Designing a minibinder against a DUF2147 protein

The target is a DUF2147 domain-containing protein from Halioglobus, possibly one domain of it. Its site spans strands and loops, mixing basic and hydrophobic side chains.

Target: MNIRFLLLVAVLLAAPATYAKDITGIWKYNDAAVWIVIDGEKGTGVVARNDEHPDRVGKDVLKDLVPVNAEEGVWKAQILADGRDRYRDADITLVGLGQMNIKAKWGIFFRNFEWLRYKEVPDASQE

Starting binder, 83 residues: SKKEELKEKMKKIAEKLKKILKRLKNRYGSAQLKVMGIDDVDGMLKALENAPKRLEEEEIEEEELEFDIEDMEEVLQQAKKLQ

The two are predicted to dock like this:
């Protein structure tokens, strides 16, 4: 009983080890009413809501997402500017569980894009 | 050519923006400018200083020049509001 029971408990306790520093989820751009859904397994990101440009919902805006150091929350991806055709190399840093910085050479300048984690994409009719 | 027109436009905007950003940096400093929405004035000035050399030494496609100009115009518009 004692040894076999302890092994079963240890296996159960190990199951949720993947919650910290997970890039998968819903992210809102800090400076605009834009939400994207990132799938860290597929390495993709898709616009879920954009209030200024609703026609962009469903557009791929992030691809080739790979961890550089998953424990430190450091990732690389290709990102697409809202309304643009060309992907840019980006460095991504997760800050805690709820913040993400995306740094990219946008045109001539480096730009930092701050994103906030959301549990769901808000419905515009409820706001 | 269209490409040469874009390069000349880029040089003109870069010089104008560089002058404005230098004045804003002297007036407010880099930290205050970040709070005001100019995230990295020092990095921007470095890129603007290098723009003529980049235009001479790199093969840059028309679409990329257009995007560079648009990026600079966006910052120029922001900087003019702060003057």
């Amino acid at each position: 009983m004692n040894i076999r029971f302890l092994l079963l408990v240890a296996v159960l306790l190990a199951a949720p080890a993947t919650y910290a520093k997970d890039i998968t989820g819903i992210w809102k751009y800090n400076d605009a009413a834009v939400w994207i859904v990132i799938d860290g397994e597929k390495g993709t990101g898709v616009v879920a809501r954009n209030d200024e440009h609703p026609d962009r919902v469903g557009k791929d805006v992030l691809k080739d997402l790979v961890p550089v150091n998953a424990e430190e929350g450091v990732w690389k991806a290709q990102i697409l500017a809202d309304g643009r055709d060309r992907y840019r190399d980006a460095d991504i840093t997760l800050v805690g569980l709820g913040q993400m910085n995306i740094k990219a050479k946008w045109g001539i300048f480096f730009r930092n894009f701050e994103w906030l984690r959301y549990k769901e994409v808000p419905d515009a009719s409820q706001e | 050519s269209k490409k040469e027109e874009l390069k000349e436009k880029m040089k003109k905007i870069a010089e104008k923006l560089k002058k404005i950003l230098k004045r804003l940096k002297n007036r407010y400093g880099s930290a205050q400018l970040k709070v005001m929405g100019i995230d990295d004035v020092d990095g921007m000035l470095k890129a603007l200083e290098n723009a003529p050399k980049r235009l001479e030494e790199e093969e840059i496609e028309e679409e990329e020049l257009e995007f560079d100009i648009e990026d600079m115009e966006e910052v120029l518009q922001q900087a003019k509001k702060l003057q």

The target's strands contribute R88, K105, W106, F109, R111 and N112, and its loops R84, R86, G107 and I108. Every structure and outcome here is computed, with no experiment behind it. Substitutions are always in the binder, and each mutant is compared with the parent, the best design so far.

Problem. What does L17P/L48Q, in helices 1 and 3, do?

Solution. It ranks far lower. Both leucines rest against target F109 in the parent, while the mutant has no reliable docking. Proline may break the helix and glutamine adds polarity, but their effects cannot be separated.

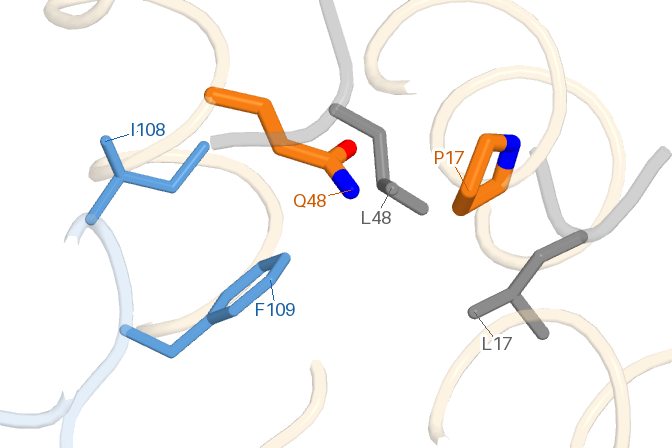
L17P/L48Q near target I108 and F109, with old side chains gray, new ones orange and target residues blue. Throughout, dashed lines are the polar contacts of just the one model drawn; the description keeps to bonds found in a majority of the models.

Problem. How does E64Q/F67D, in helix 4, fare?

Solution. Predicted binding is about unchanged. Q64 gives up salt bridges to target R86 and R88. F67 lies against target R84, R88, W106 and G107, whereas D67 pairs with R86. The binder shifts, losing D71's hydrogen bonds to the target backbone but gaining contacts with target R111 and E114. These may offset each other, and the parent stays.

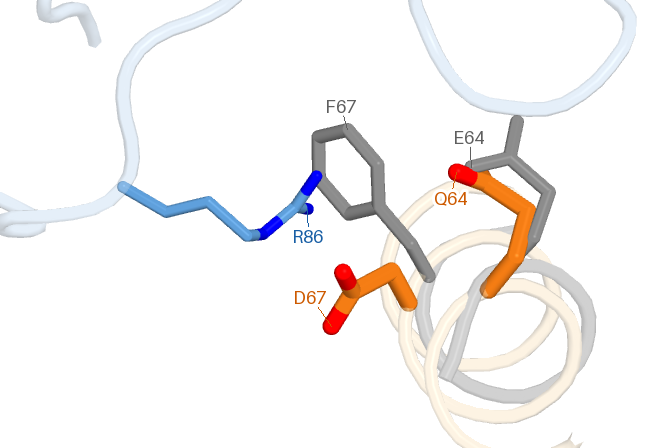
E64Q/F67D beside target R86, with the old binder overlaid on the new pose.

Problem. What about L17T/M44I, in helices 1 and 3?

Solution. The predicted effect is strongly negative, with no convincing complex. Both original residues touch target F109. The replacements branch close to the backbone, which may suit the helices or the fit around the ring poorly.

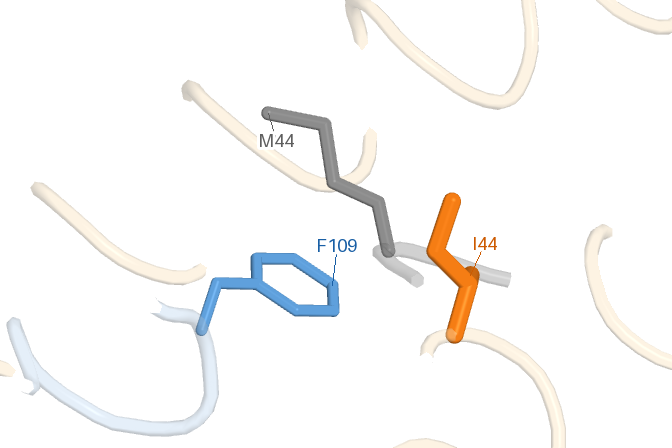
M44I beside target F109.

Problem. Suppose helix 3 takes M44I/A47E?

Solution. This is expected to hurt badly, and the docking becomes uncertain. Binder A47 nestles against target I108 and F109, where a larger, charged glutamate is plausibly unwelcome. M44I may contribute too.

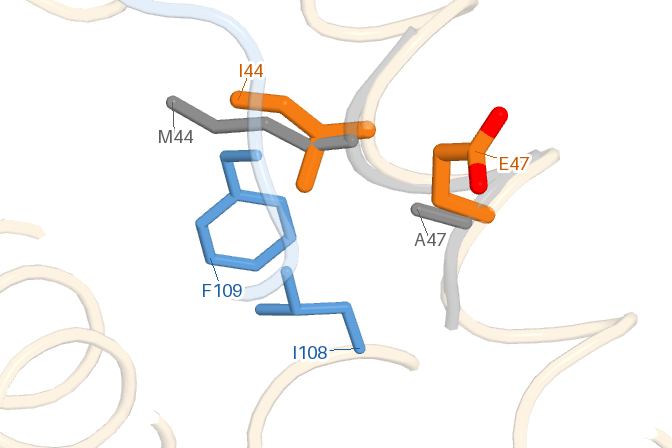
M44I/A47E near target I108 and F109, overlaid on the parent's pose.

Problem. Where does L17K/A47I rank?

Solution. Far below the parent, without a dependable pose. Lysine brings charge toward target F109, and isoleucine may crowd the space alanine occupies beside I108. Either could be responsible.

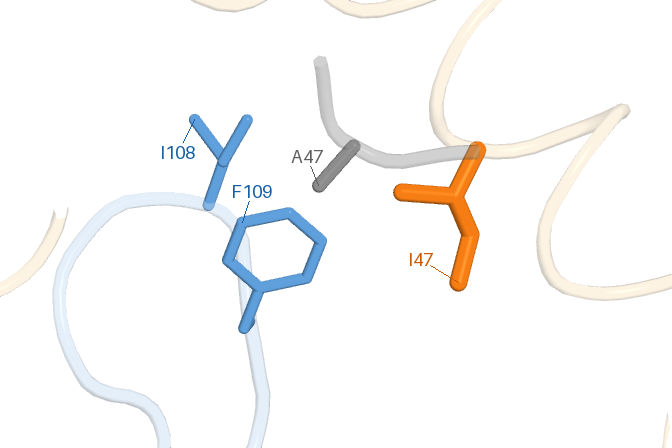
A47I beside target I108 and F109.

Problem. What follows from E63N/E70S, in helix 4?

Solution. It is predicted to impair binding. N63 removes a like charge near target D85 and only grazes R86. S70 loses the salt bridge to target R84, and binder D39 loses its hydrogen bond to target N112. These losses seem to outweigh any relief from repulsion.

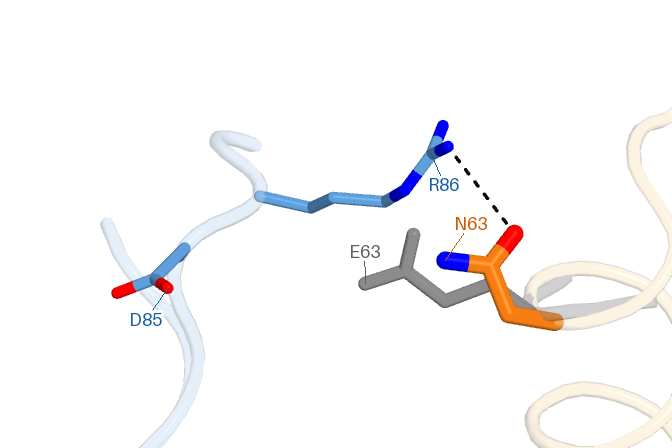
E63N near target D85 and R86.

Problem. What does F67Y alone do in helix 4?

Solution. It is predicted to improve binding and becomes the parent. The binder shifts, and the ring leaves its old neighbours to lie against target R86, a reasonable partner for a polar aromatic. Binder G37 and D39 engage target R111, although E64's salt bridges and D71's hydrogen bond to the target I108 backbone disappear. The benefit may come from the whole rearrangement.

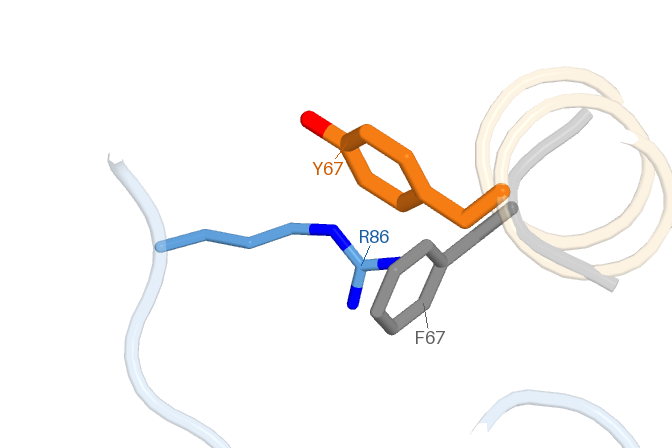
F67Y beside target R86, with the old binder overlaid on the new pose.

Problem. How does D40W/A47L, in a loop and helix 3, compare?

Solution. It ranks much lower and cannot be placed with confidence. Binder D40 only brushes target N112, while A47 sits against I108 and F109. Added bulk at either position could obstruct the approach.

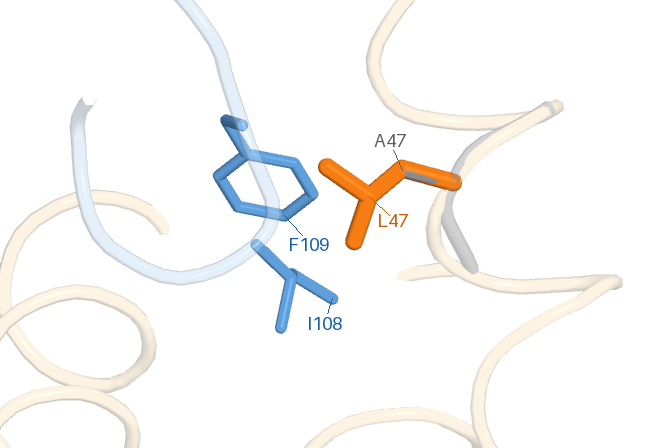
A47L near target I108 and F109, overlaid on the parent's pose.

Problem. And A47S/D68N, in helices 3 and 4?

Solution. The predicted effect is sharply negative, leaving no reliable pose. Serine puts a hydroxyl by hydrophobic target I108 and F109, and asparagine removes a charge beside G107 and I108. Both are small changes, so crowding alone is an unlikely explanation.

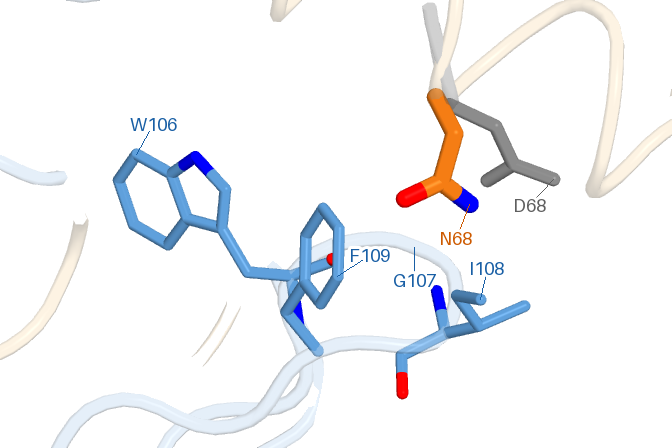
D68N near target W106, G107, I108 and F109.

Problem. What happens with E64D/M72Y, in helix 4?

Solution. It is predicted to impair binding severely, and no firm docking emerges. Binder E64 now hardly reaches target K105, but M72 presses on I108 and F109. Replacing that flexible chain with a rigid ring is the likelier cause, though it is not tested alone.

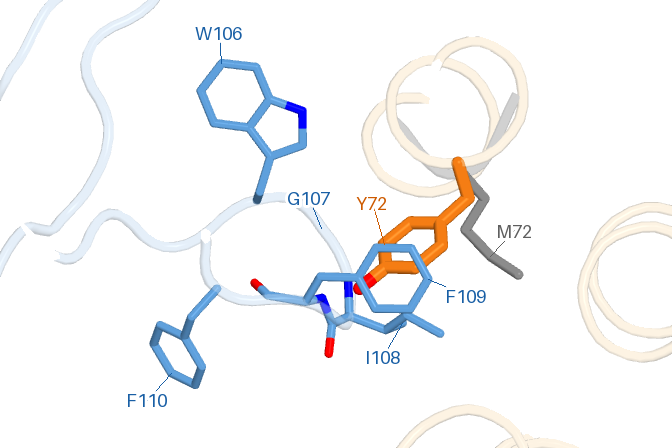
M72Y near target W106 through F110, overlaid on the parent's pose.

Problem. How does E70D, in helix 4, fare by itself?

Solution. It is expected to hurt. Glutamate just reaches target R86, and the shorter aspartate keeps no lasting contact. Reach or helix stability may matter, since so faint a contact explains little.

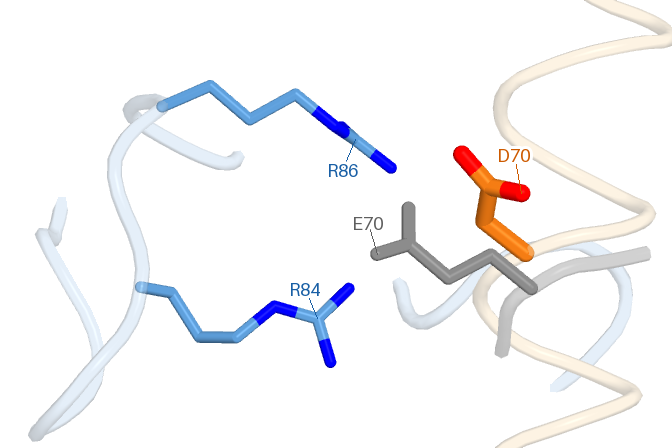
E70D near target R84 and R86.

Problem. What is the effect of L48T/Q78E, in helices 3 and 4?

Solution. The predicted effect is positive, and both substitutions carry forward. T48 still touches target F109, so leucine is not required there. Position 78 turns a hydrogen bond with target R111 into a salt bridge, and binder D68 pairs with target K105, while G37 and D39 release R111. Better charge pairing is a plausible reason, but neither substitution is isolated.

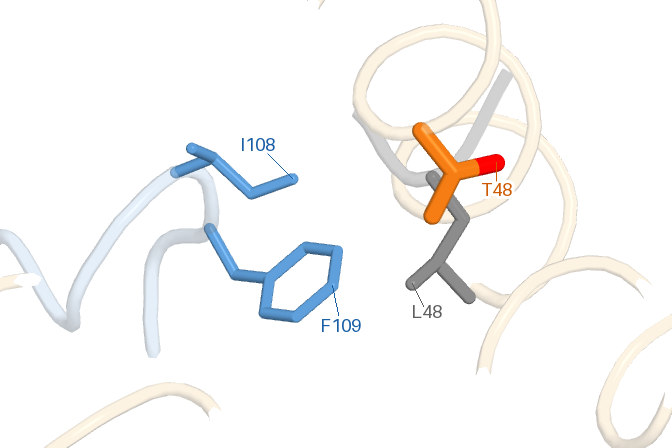
L48T beside target I108 and F109.

Problem. Where does Y67E/D68Q, in helix 4, land?

Solution. It ranks lower. E67 adds a salt bridge and a backbone hydrogen bond to target R86, and binder D39 gains contacts with target R111 and N112. Q68 stays against target G107 but loses the K105 salt bridge. That loss, or the missing ring, may outweigh the gains.

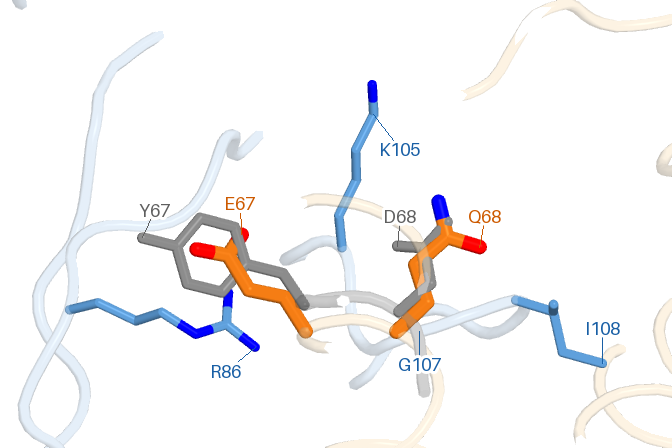
Y67E/D68Q near target R86, K105, G107 and I108.

Problem. What comes of L17R/A47L?

Solution. This is expected to hurt greatly, with no trustworthy pose. Both parent residues contact target F109, and A47 also meets I108. Arginine's charge or leucine's bulk may disturb this hydrophobic patch.

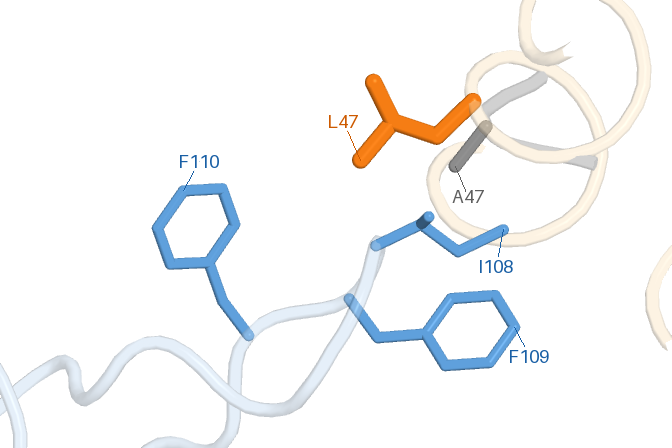
A47L near target I108, F109 and F110, overlaid on the parent's pose.

Problem. What does I13L/L17G, in helix 1, do?

Solution. The mutant ranks higher and becomes the parent. Position 13 has no lasting target contact before or after, and G17 gives up target F109. Binder L21 and M72 gain contact with F109, and A51 with target I108, while A47 leaves F109 and D71 and E74 lose some packing. Glycine may allow repacking, though L13 could contribute. L17's contact is thus dispensable here, so its loss alone probably does not explain the earlier results.

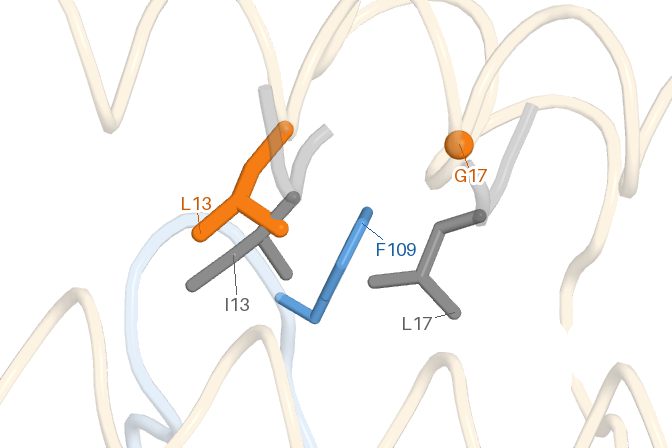
I13L/L17G near target F109.

Problem. How does M10K/D39E, in helix 1 and a loop, compare?

Solution. It ranks far lower, with no secure docking. Binder M10 only skims target I108, but lysine could unsettle the binder's core. D39 hydrogen-bonds to target N112, a geometry that the longer glutamate may miss.

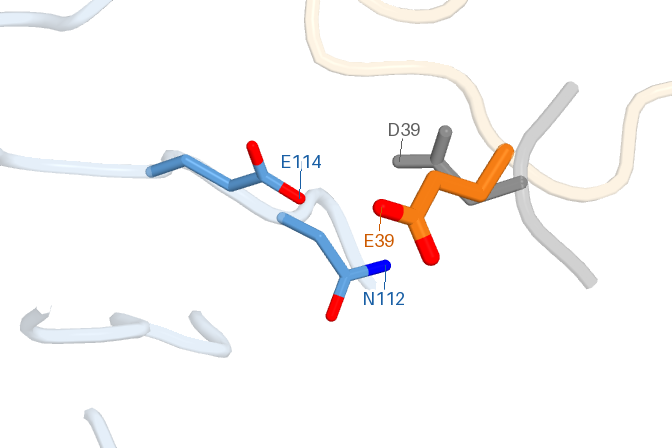
D39E near target N112 and E114.

The best design carries I13L/L17G/L48T/F67Y/Q78E. It ranks far above the start, and its predicted interface is confident.

Final binder: SKKEELKEKMKKLAEKGKKILKRLKNRYGSAQLKVMGIDDVDGMLKATENAPKRLEEEEIEEEELEYDIEDMEEVLQEAKKLQ

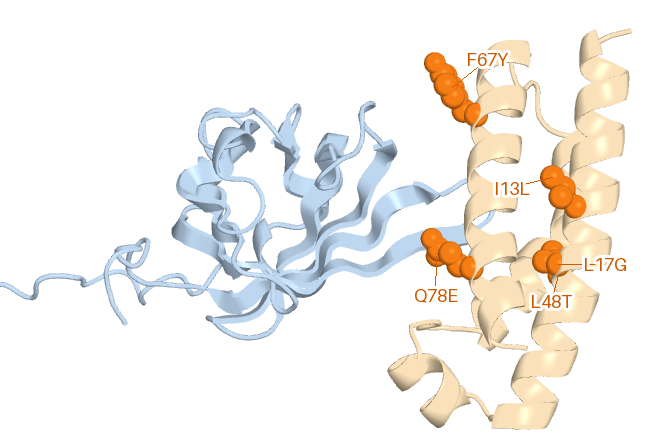
The final complex, with the target pale blue, the binder pale orange and substituted side chains as orange spheres.

The predictions favor a close, mostly hydrophobic pocket for target I108 and F109. Binder L21, M44, T48, M72, V75 and L76 surround F109, while A47, A51 and M72 meet I108. Around this they favor acids facing the target's basic residues: D68 with K105, D71 with R86 and R88, E74 with R84 and R111, and E78 with R111. Binder Y67 supplies a ring against target R86, and D39 a hydrogen bond to target N112.

They disfavor shortening binder E70 and, judging only from paired substitutions, replacing A47, M44, M72 or D39, neutralizing D68, or putting proline, threonine or a positive charge at position 17, where glycine is accepted.